Scientist: The target is a Uma2 family endonuclease from Sphingomonas: MASGSDYPLTLLSVEEFLAITFGDQKAELDRGEIRMMAGAKLRHNRVMLNIQVALSARLRGTGCTPYGSDQGIRTLDRTVRYPDVSVLCGHDGPEDDDIRLLEDPRVIFEILSAGTTRTDLRVKLPE

The starting minibinder is: MSERERIRAARRAAREAGLPSDGRLIVVRVADNVADEENVELDVPVKADGGVQWFRLRFSRDSDDDDDDDDDEVEVEIIELD

In silico complex, binder last:
């Protein structure tokens, strides 16, 4: 639960969260609570970009596309995440161009600080 | 553990977790210094229209090609493991 200094004390719906403007900062919604995200280092952004570029080239024609960190993923009730890279399928047509939140990523990539994590593959249930 | 064993274990873990038959989410966590390690490889399954395709992501600090500044290059190949 957010403290109360910079965030609302009440839980937000997804619609209420999407209506908030955070300026140049990014935020996620975690079961109705706002979580502010810190800016990433250059090395983080380099890895993120390289993954997107490599996957885009190999996924072309498959119906799946890698998306960057501005693509919102709705997972659970009142939860919106912005993974560093997310691969989603079935959204190549123009009918989905106005969608802000997607719910069915096949793979997401999270770039983490090296001091706490090693590279691995994990399977997660929807959060 | 051999490379084949790691790949087989990753495939089994993904299958046991329901990938891709039940739509569970695969999460790949990548350290931001991954290129500092030699030849780090990660096998990633992607469920597509034709079934599951396995992609091998290869992270390297030095590319064989030095025509650009690619310290954190990622190479991807499609894996056909029978």
């Amino acid at each position: 639960m957010a403290s109360g200094s910079d965030y609302p004390l009440t839980l937000l719906s997804v619609e209420e969260f999407l209506a908030i403007t955070f300026g140049d900062q990014k935020a996620e919604l975690d079961r109705g609570e706002i979580r502010m995200m810190a800016g990433a280092k250059l090395r983080h952004n380099r890895v993120m970009l390289n993954i997107q570029v490599a996957l885009s080239a190999r996924l072309r024609g498959t119906g799946c596309t890698p998306y960057g960190s501005d693509q919102g993923i709705r997972t659970l009730d009142r939860t919106v995440r912005y993974p560093d890279v997310s691969v989603l399928c079935g959204h190549d047509g123009p009918e989905d161009d106005d969608i802000r939140l997607l719910e069915d990523p096949r793979v997401i990539f999270e770039i983490l600080s090296a001091g706490t994590t090693r590279t691995d593959l994990r399977v997660k249930l929807p959060e | 553990m051999s490379e084949r064993e790691r790949i087989r274990a990753a495939r089994r873990a993904a299958r046991e977790a329901g990938l891709p038959s039940d739509g569970r989410l695969i999460v790949v966590r990548v350290a931001d210094n991954v290129a500092d390690e030699e030849n780090v490889e990660l096998d990633v399954p992607v469920k597509a229209d034709g079934g599951v395709q396995w992609f091998r992501l290869r992270f390297s600090r030095d590319s064989d090609d030095d025509d650009d500044d690619d310290d954190d290059e990622v190479e991807v190949e499609i894996i056909e493991l029978d």

Colleague: All structures and binding changes here come from a model's predictions, not from measurements.

Scientist: In the first trial, do the binder edits Arg24 to Asp, Ile26 to Phe, Ala31 to Ser and Val44 to Phe impair binding?

Colleague: No, predicted binding improves, making this the current lead. On the binder's second strand, Val44 met only target Val107, while Phe44 also reaches Leu55 and Phe109, plausibly filling a hydrophobic patch better. Phe26 keeps the first strand's backbone hydrogen bonds to target Arg106 and Ile108. Asp24 gives up target Leu125, and Ser31 remains marginal. No single edit can take the credit.

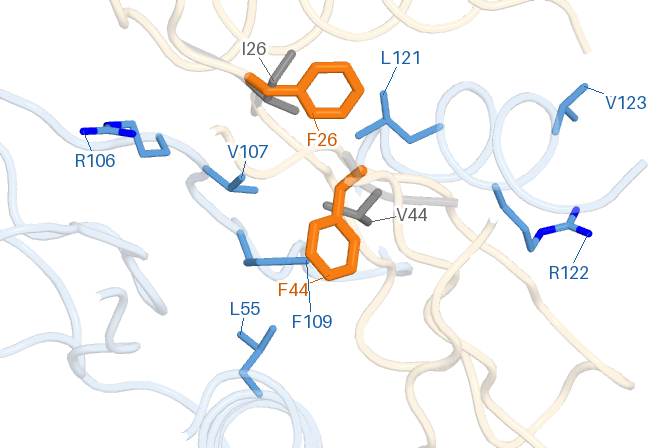
Ile26 to Phe and Val44 to Phe near target Leu55, Arg106, Val107 and Phe109, with old side chains gray, new ones orange and target residues blue. Only one of the repeated predictions is pictured each time, with dashes for its possible hydrogen bonds; the text follows the consensus of the predictions, so the two can differ.

Scientist: Do Glu16 to Asn, Asp24 to Tyr, Val46 to Thr and Glu80 to Leu reduce affinity?

Colleague: Yes, predicted affinity falls sharply, and the model cannot place the binder reliably. Glu80 lay against target Arg58, and Val46 grazed Cys64, Cys89 and Val107. Losing an acid beside arginine or adding a hydroxyl among nonpolar groups could hurt, but the cause is unresolved.

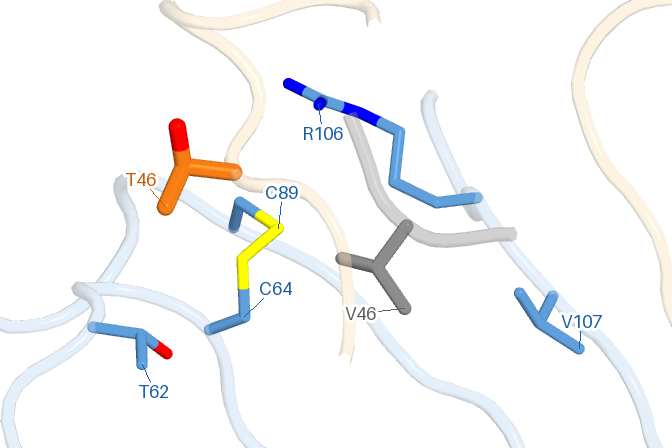
Val46 to Thr, laid onto the earlier pose, near target Cys64, Cys89 and Val107.

Scientist: Is binding preserved with Ala17 to Pro, Phe26 to Tyr, Arg29 to Val and Val76 to His?

Colleague: No, predicted binding is greatly reduced. Tyr26, Val29 and His76 each gain contacts, but Pro17 loses alanine's backbone hydrogen bond to target Arg81. The following binder loop, Leu19 and Pro20, also leaves target Arg81 and Thr75. Proline may distort the helix leading into it.

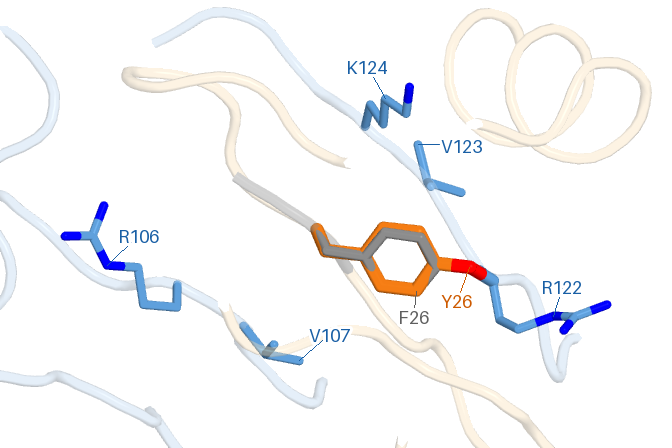
Phe26 to Tyr beside target Val107, Arg122 and Val123.

Scientist: Do Pro20 to Gly and Phe55 to Leu weaken the interaction?

Colleague: Yes, considerably, in the prediction. Gly20 loses proline's contact with target Thr75, perhaps because the loop slackens. On the binder's third strand, Phe55 covered target Arg58 and Leu59, whereas the smaller leucine reaches only Arg58.

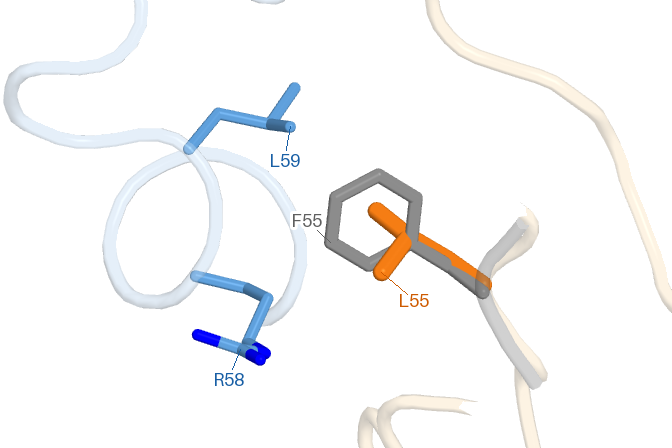
Phe55 to Leu against target Arg58 and Leu59.

Scientist: Do Leu42 to Val and Pro45 to Phe help or hurt?

Colleague: They are predicted to hurt. Both sit on the second strand. Position 42 has no stable contact either way, and Phe45 only brushes target Arg106 and Val107, much as proline brushed Val107. The contacts don't explain the decline.

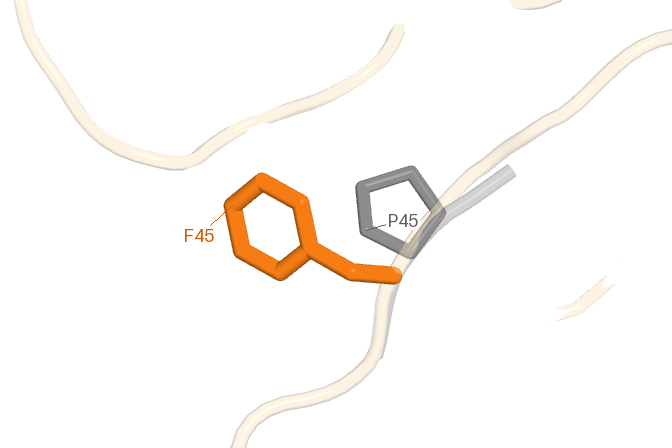
Pro45 to Phe, with no target residue close enough to draw.

Scientist: How does a variant with Leu25 to Pro, Arg29 to Asn, Asp32 to Gly and Ile78 to Phe rank against the current lead?

Colleague: Far below it in predicted binding, with no dependable placement. Leu25 rested on target Pro105, Val107 and Ile108, Arg29 on Leu112 and Leu121, Asp32 on Arg43 and His44, and Ile78 on Ala54, Leu55 and Arg58. Proline and glycine at opposite ends of the first strand might unsettle its pairing with the target.

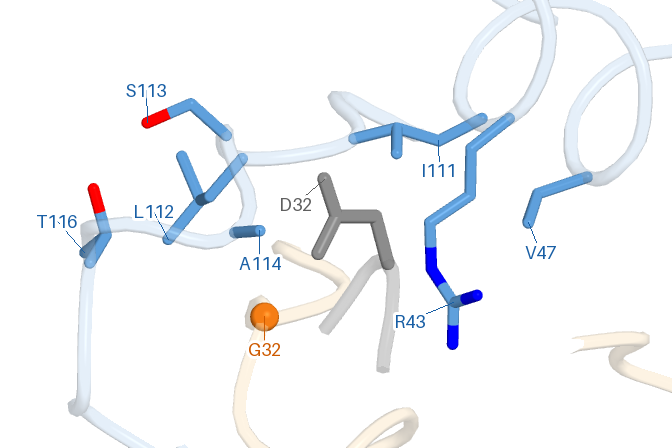
Asp32 to Gly near target Arg43, Leu112 and Ala114.

Scientist: Do Leu19 to Pro and Phe44 to Leu impair binding?

Colleague: Yes, predicted binding is badly impaired. Pro19 loses leucine's hold on target Arg81 and Ile108, and neighboring binder residues let go too. Leu44 keeps target Val107 and Phe109 but trades Leu55 for Leu121. Either the stiffened loop or the missing ring could be responsible.

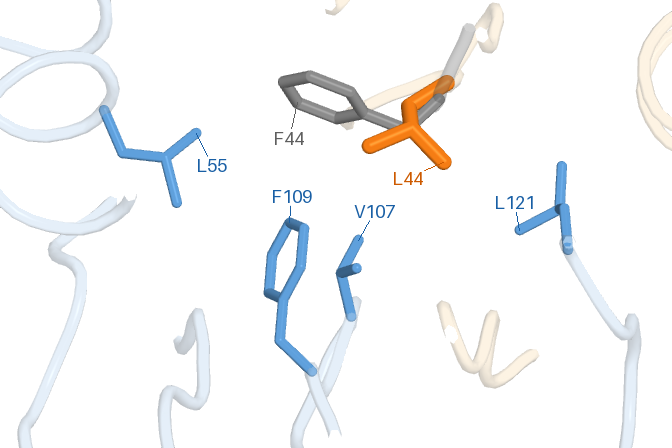
Phe44 to Leu among target Leu55, Val107, Phe109 and Leu121.

Scientist: Do Asp32 to Glu and Ile78 to Met reduce affinity?

Colleague: No, predicted affinity increases, and this becomes the current lead. In the loop after the first strand, Glu32 keeps aspartate's contacts and adds a salt bridge to target Lys41, probably through its longer reach. Binder Asn33 and Asp36 also engage target Arg43. Met78 keeps Arg58 but loses Ala54 and Leu55 on the target, so glutamate is the likelier contributor, though it isn't tested alone.

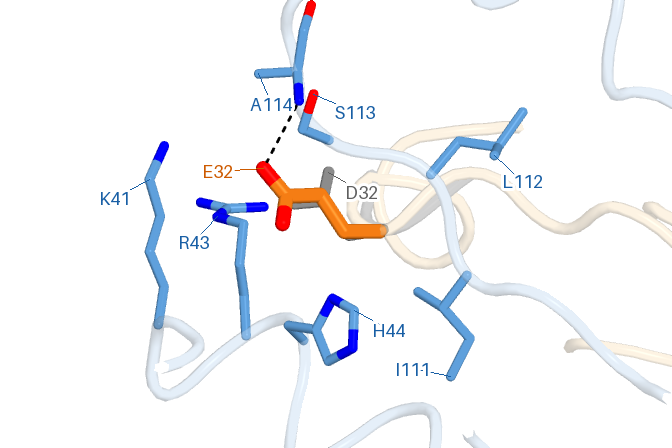
Asp32 to Glu beside target Lys41, Arg43 and His44.

Scientist: Is binding preserved with Gly18 to Glu?

Colleague: No, predicted binding is reduced. Gly18 lay just within reach of target Arg81, while Glu18 skims Leu121 and Val123. The first strand gains backbone bonds, but binder Leu19 and Pro20 lose target Arg81, Ile108 and Thr75. The loop may need glycine's backbone freedom.

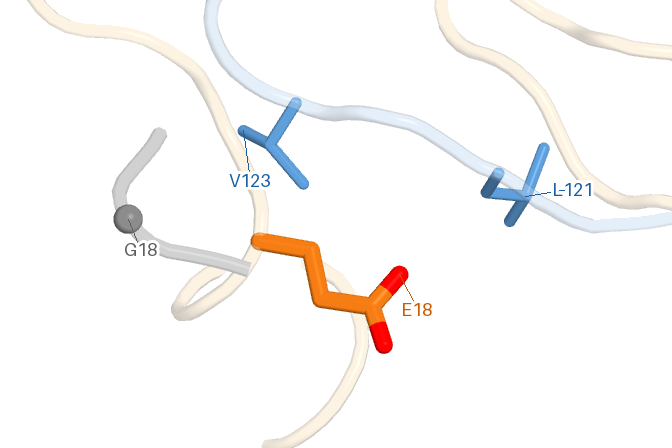
Gly18 to Glu near target Leu121 and Val123, with the old binder laid onto the new pose.

Scientist: Do Glu32 to Asn and Lys47 to Asp weaken the interaction?

Colleague: Yes, the modelled interaction is much weaker, and the binder sits differently. Neutral Asn32 keeps backbone bonding to target Leu112 but loses the Lys41 salt bridge. Asp47 loses lysine's backbone hydrogen bond to target Arg106. Both losses could matter.

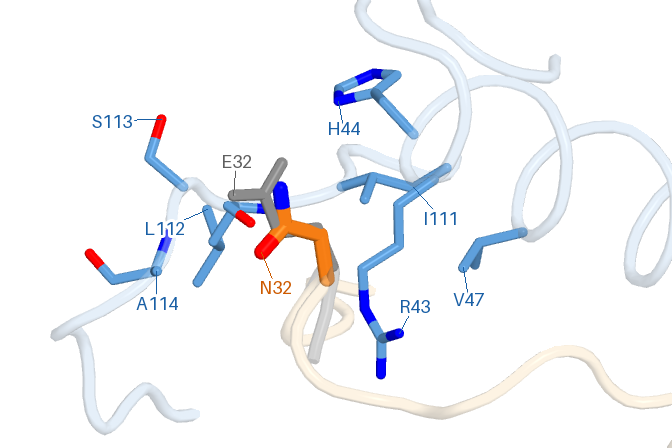
Glu32 to Asn near target Arg43, Ile111 and Leu112.

Scientist: Do Ala9 to Met and Pro45 to Ile help or hurt?

Colleague: They hurt heavily in the prediction, leaving the binder's position uncertain. Ala9, in the helix, had no stable contact, and Pro45 only grazed target Val107, so contacts offer little explanation. Both replacements of Pro45 accompany declines, which might reflect a role in the binder's shape.

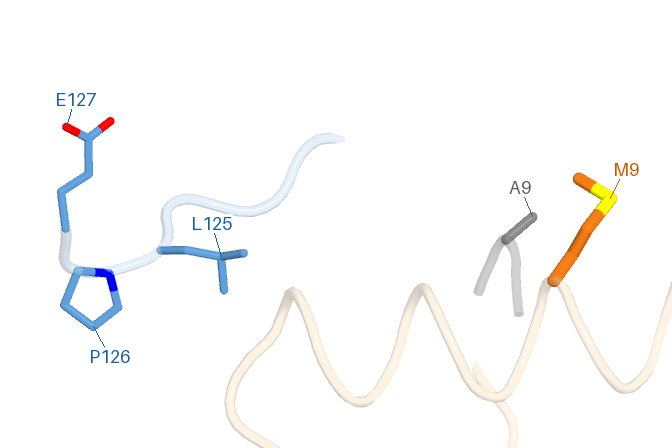
Ala9 to Met near target Leu125, Pro126 and Glu127.

Scientist: How does Ala9 to Trp with Glu32 to Leu rank?

Colleague: Below the current lead in predicted binding. Trp9 makes only a glancing contact with target Arg122. Leu32 finds target Val47 and Ile111 but cannot form the Lys41 salt bridge, and binder Asn33 loses its bond to target Arg43. Nonpolar contact seems a poor substitute for charge here.

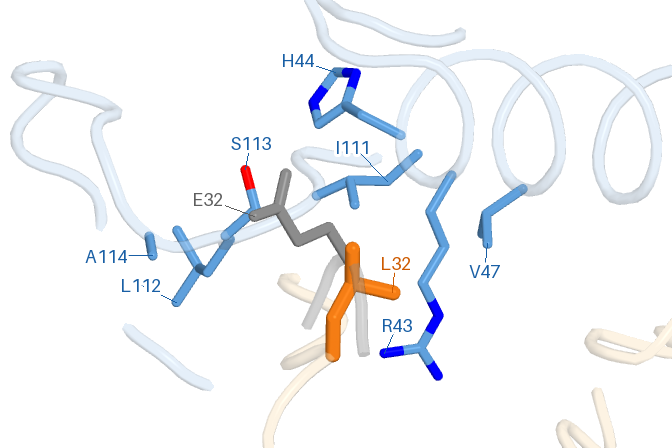
Glu32 to Leu near target Arg43, Val47 and Ile111.

Scientist: Do Arg6 to Tyr, Phe26 to Leu, Glu32 to Ile and Val76 to Lys impair binding?

Colleague: Yes, predicted binding is severely impaired, and no trustworthy complex emerges. Arg6 had no stable contact, and Phe26 bonded through its backbone. Ile32 removes the acid, while Lys76 puts positive charge where valine met target Ala54, Leu55 and Arg58. Either is a plausible cost.

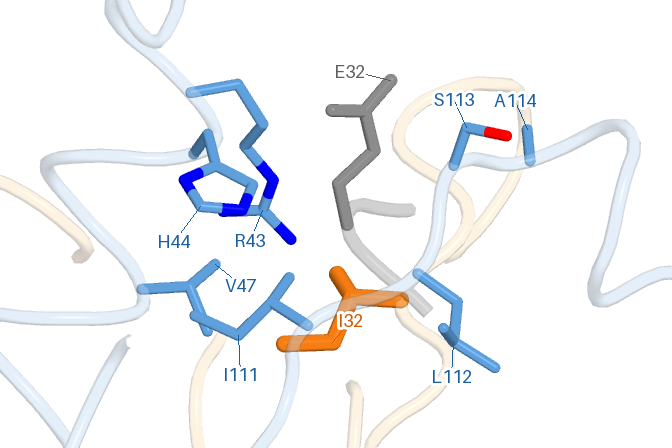
Glu32 to Ile near target Arg43, His44 and Leu112.

Scientist: Do Leu25 to Glu, Arg29 to Lys, Glu41 to Asp and Phe59 to Leu reduce affinity?

Colleague: Yes, expected affinity drops steeply. Glu25 loses target Val107 and Ile108, and Leu59 loses the ring's contact with target Ile51. Lys29 still meets target Leu112, while Asp41 drops a backbone bond to Val123. Thinner hydrophobic packing is a reasonable suspect.

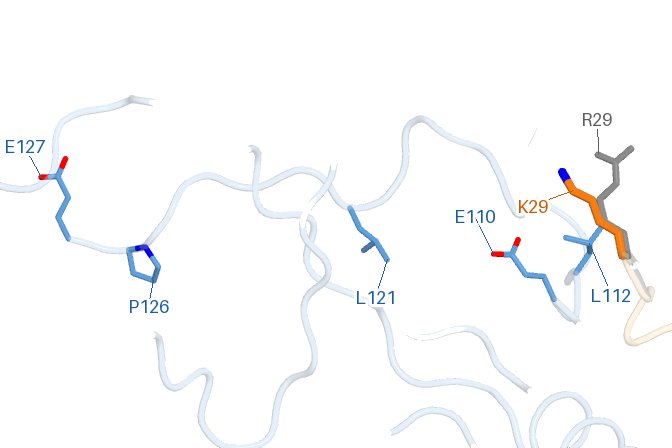
Arg29 to Lys near target Glu110, Leu112 and Leu121.

Scientist: Is binding preserved with Glu41 to Leu?

Colleague: Preserved and improved, the model predicts, so this is now the current lead. Glu41, on the second strand, had a backbone bond to target Val123, yet Leu41 has no lasting target contact. The contacts don't explain the gain, though that bond appears dispensable.

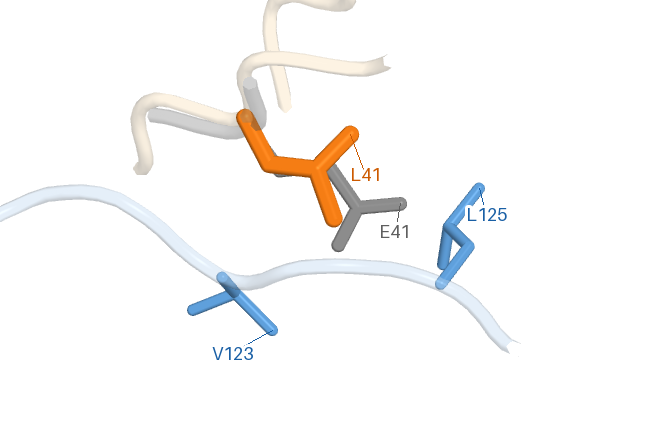
Glu41 to Leu near target Val123 and Leu125.

Scientist: Does Glu32 to Tyr weaken the interaction?

Colleague: Yes, the predicted interaction weakens greatly. Tyrosine keeps the backbone bond to target Leu112 and adds one to His44, but the Lys41 salt bridge goes. Binder Asn33 and Val34 also lose target Arg43 and Val47. As a lone edit, this gives the clearest sign that the site prefers an acid to a bulky neutral ring.

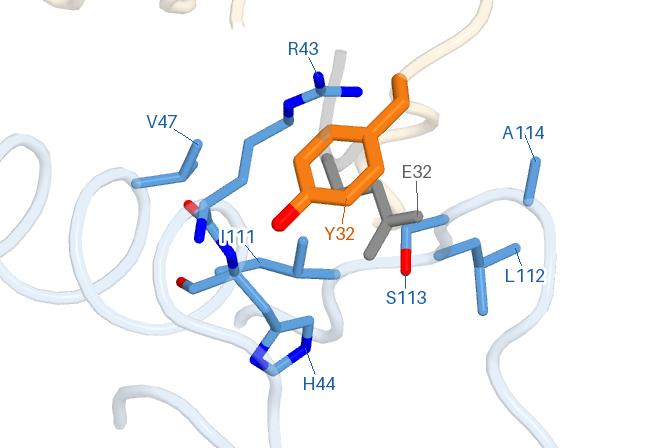
Glu32 to Tyr near target Arg43, His44 and Ile111.

Scientist: Do Met1 to Glu, Leu25 to Phe, Glu32 to Tyr and Lys47 to Gln help or hurt?

Colleague: They are predicted to hurt badly, and the model settles on no reliable arrangement. Met1 had no stable contact, Leu25 nestled against target Pro105, Val107 and Ile108, and Lys47 bonded to Arg106. Tyr32 is costly alone, so little can be concluded about the others.

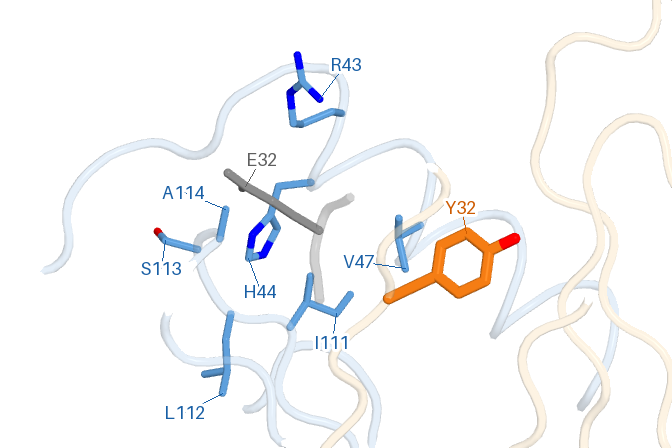
Glu32 to Tyr, laid onto the earlier pose, near target Arg43, His44 and Leu112.

Scientist: How does Gly18 to Asp with Val46 to Leu rank?

Colleague: Far below the current lead in predicted binding. Leu46 packs more than valine did, reaching target Leu59, Val87, Arg106 and Val107. But Asp18 has no stable contact, and binder Ala17 and Leu19 lose target Arg81. As with Glu18, replacing glycine may dislodge the loop.

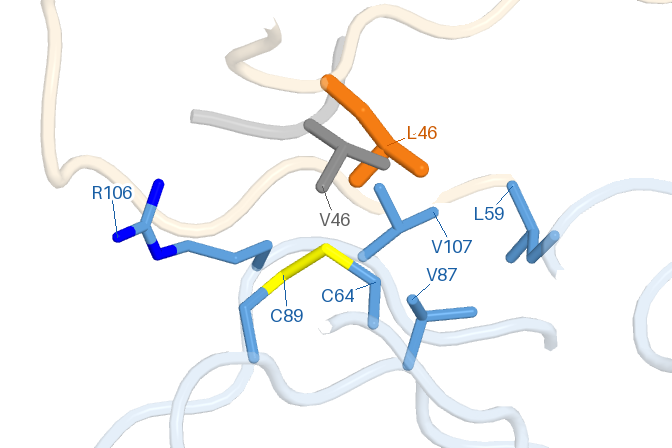
Val46 to Leu among target Leu59, Val87, Arg106 and Val107.

Scientist: Do Glu32 to Lys, Glu37 to Tyr, Leu41 to Gln and Leu42 to Pro impair binding?

Colleague: Yes, predicted binding is strongly impaired, and the placement is doubtful. Of these positions, only Glu32 held the target steadily. Lysine there could repel target Lys41 and Arg43, while Pro42 could disrupt the binder's second strand.

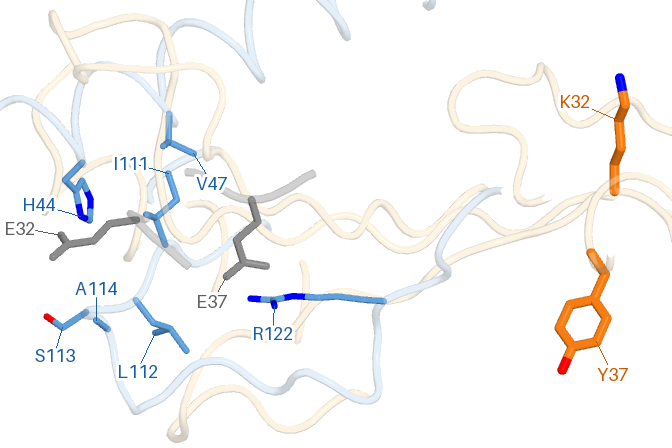
Glu32 to Lys and Glu37 to Tyr, laid onto the earlier pose, near target His44, Leu112 and Arg122.

Scientist: Which design is best overall?

Colleague: The one carrying Arg24 to Asp, Ile26 to Phe, Ala31 to Ser, Asp32 to Glu, Glu41 to Leu, Val44 to Phe and Ile78 to Met. Its interface is confidently modelled, and its predicted binding is far better than the starting design's: MSERERIRAARRAAREAGLPSDGDLFVVRVSENVADEENVLLDFPVKADGGVQWFRLRFSRDSDDDDDDDDDEVEVEMIELD

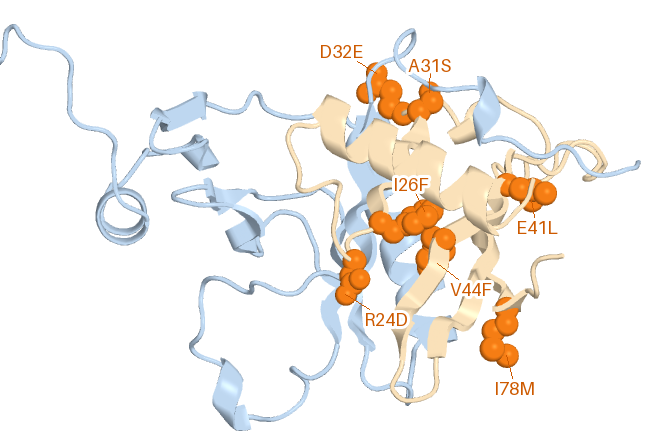
The final complex, with the target pale blue, the binder pale orange and side chains that differ from the start as orange spheres.

Scientist: What does this target want from a binder?

Colleague: The predictions favor a strand whose backbone, at binder positions 26, 28 and 30, pairs with target Arg106, Ile108, Glu110 and Leu112. At its end they favor Glu32 reaching target Lys41, with binder Asn33 and Asp36 engaging Arg43.

They also favor hydrophobic cover, though this evidence comes from combined edits. Binder Leu25 and Phe44 meet the target around Val107, while binder Phe55, Leu57, Phe59, Val74 and Val76 cover the target helix from Asn50 to Leu59. Binder Gly18, Leu19 and Pro20 seem best kept, holding their loop against target Thr75 and Arg81, and Leu41 is favored for reasons the contacts leave unclear.

The predictions argue against neutral or positive side chains at binder position 32, acids at 18, shrinking the interface phenylalanines, replacing Pro45 and adding prolines near the interface. Extra contacts alone are a poor guide, since several variants gain them and still fall in predicted binding.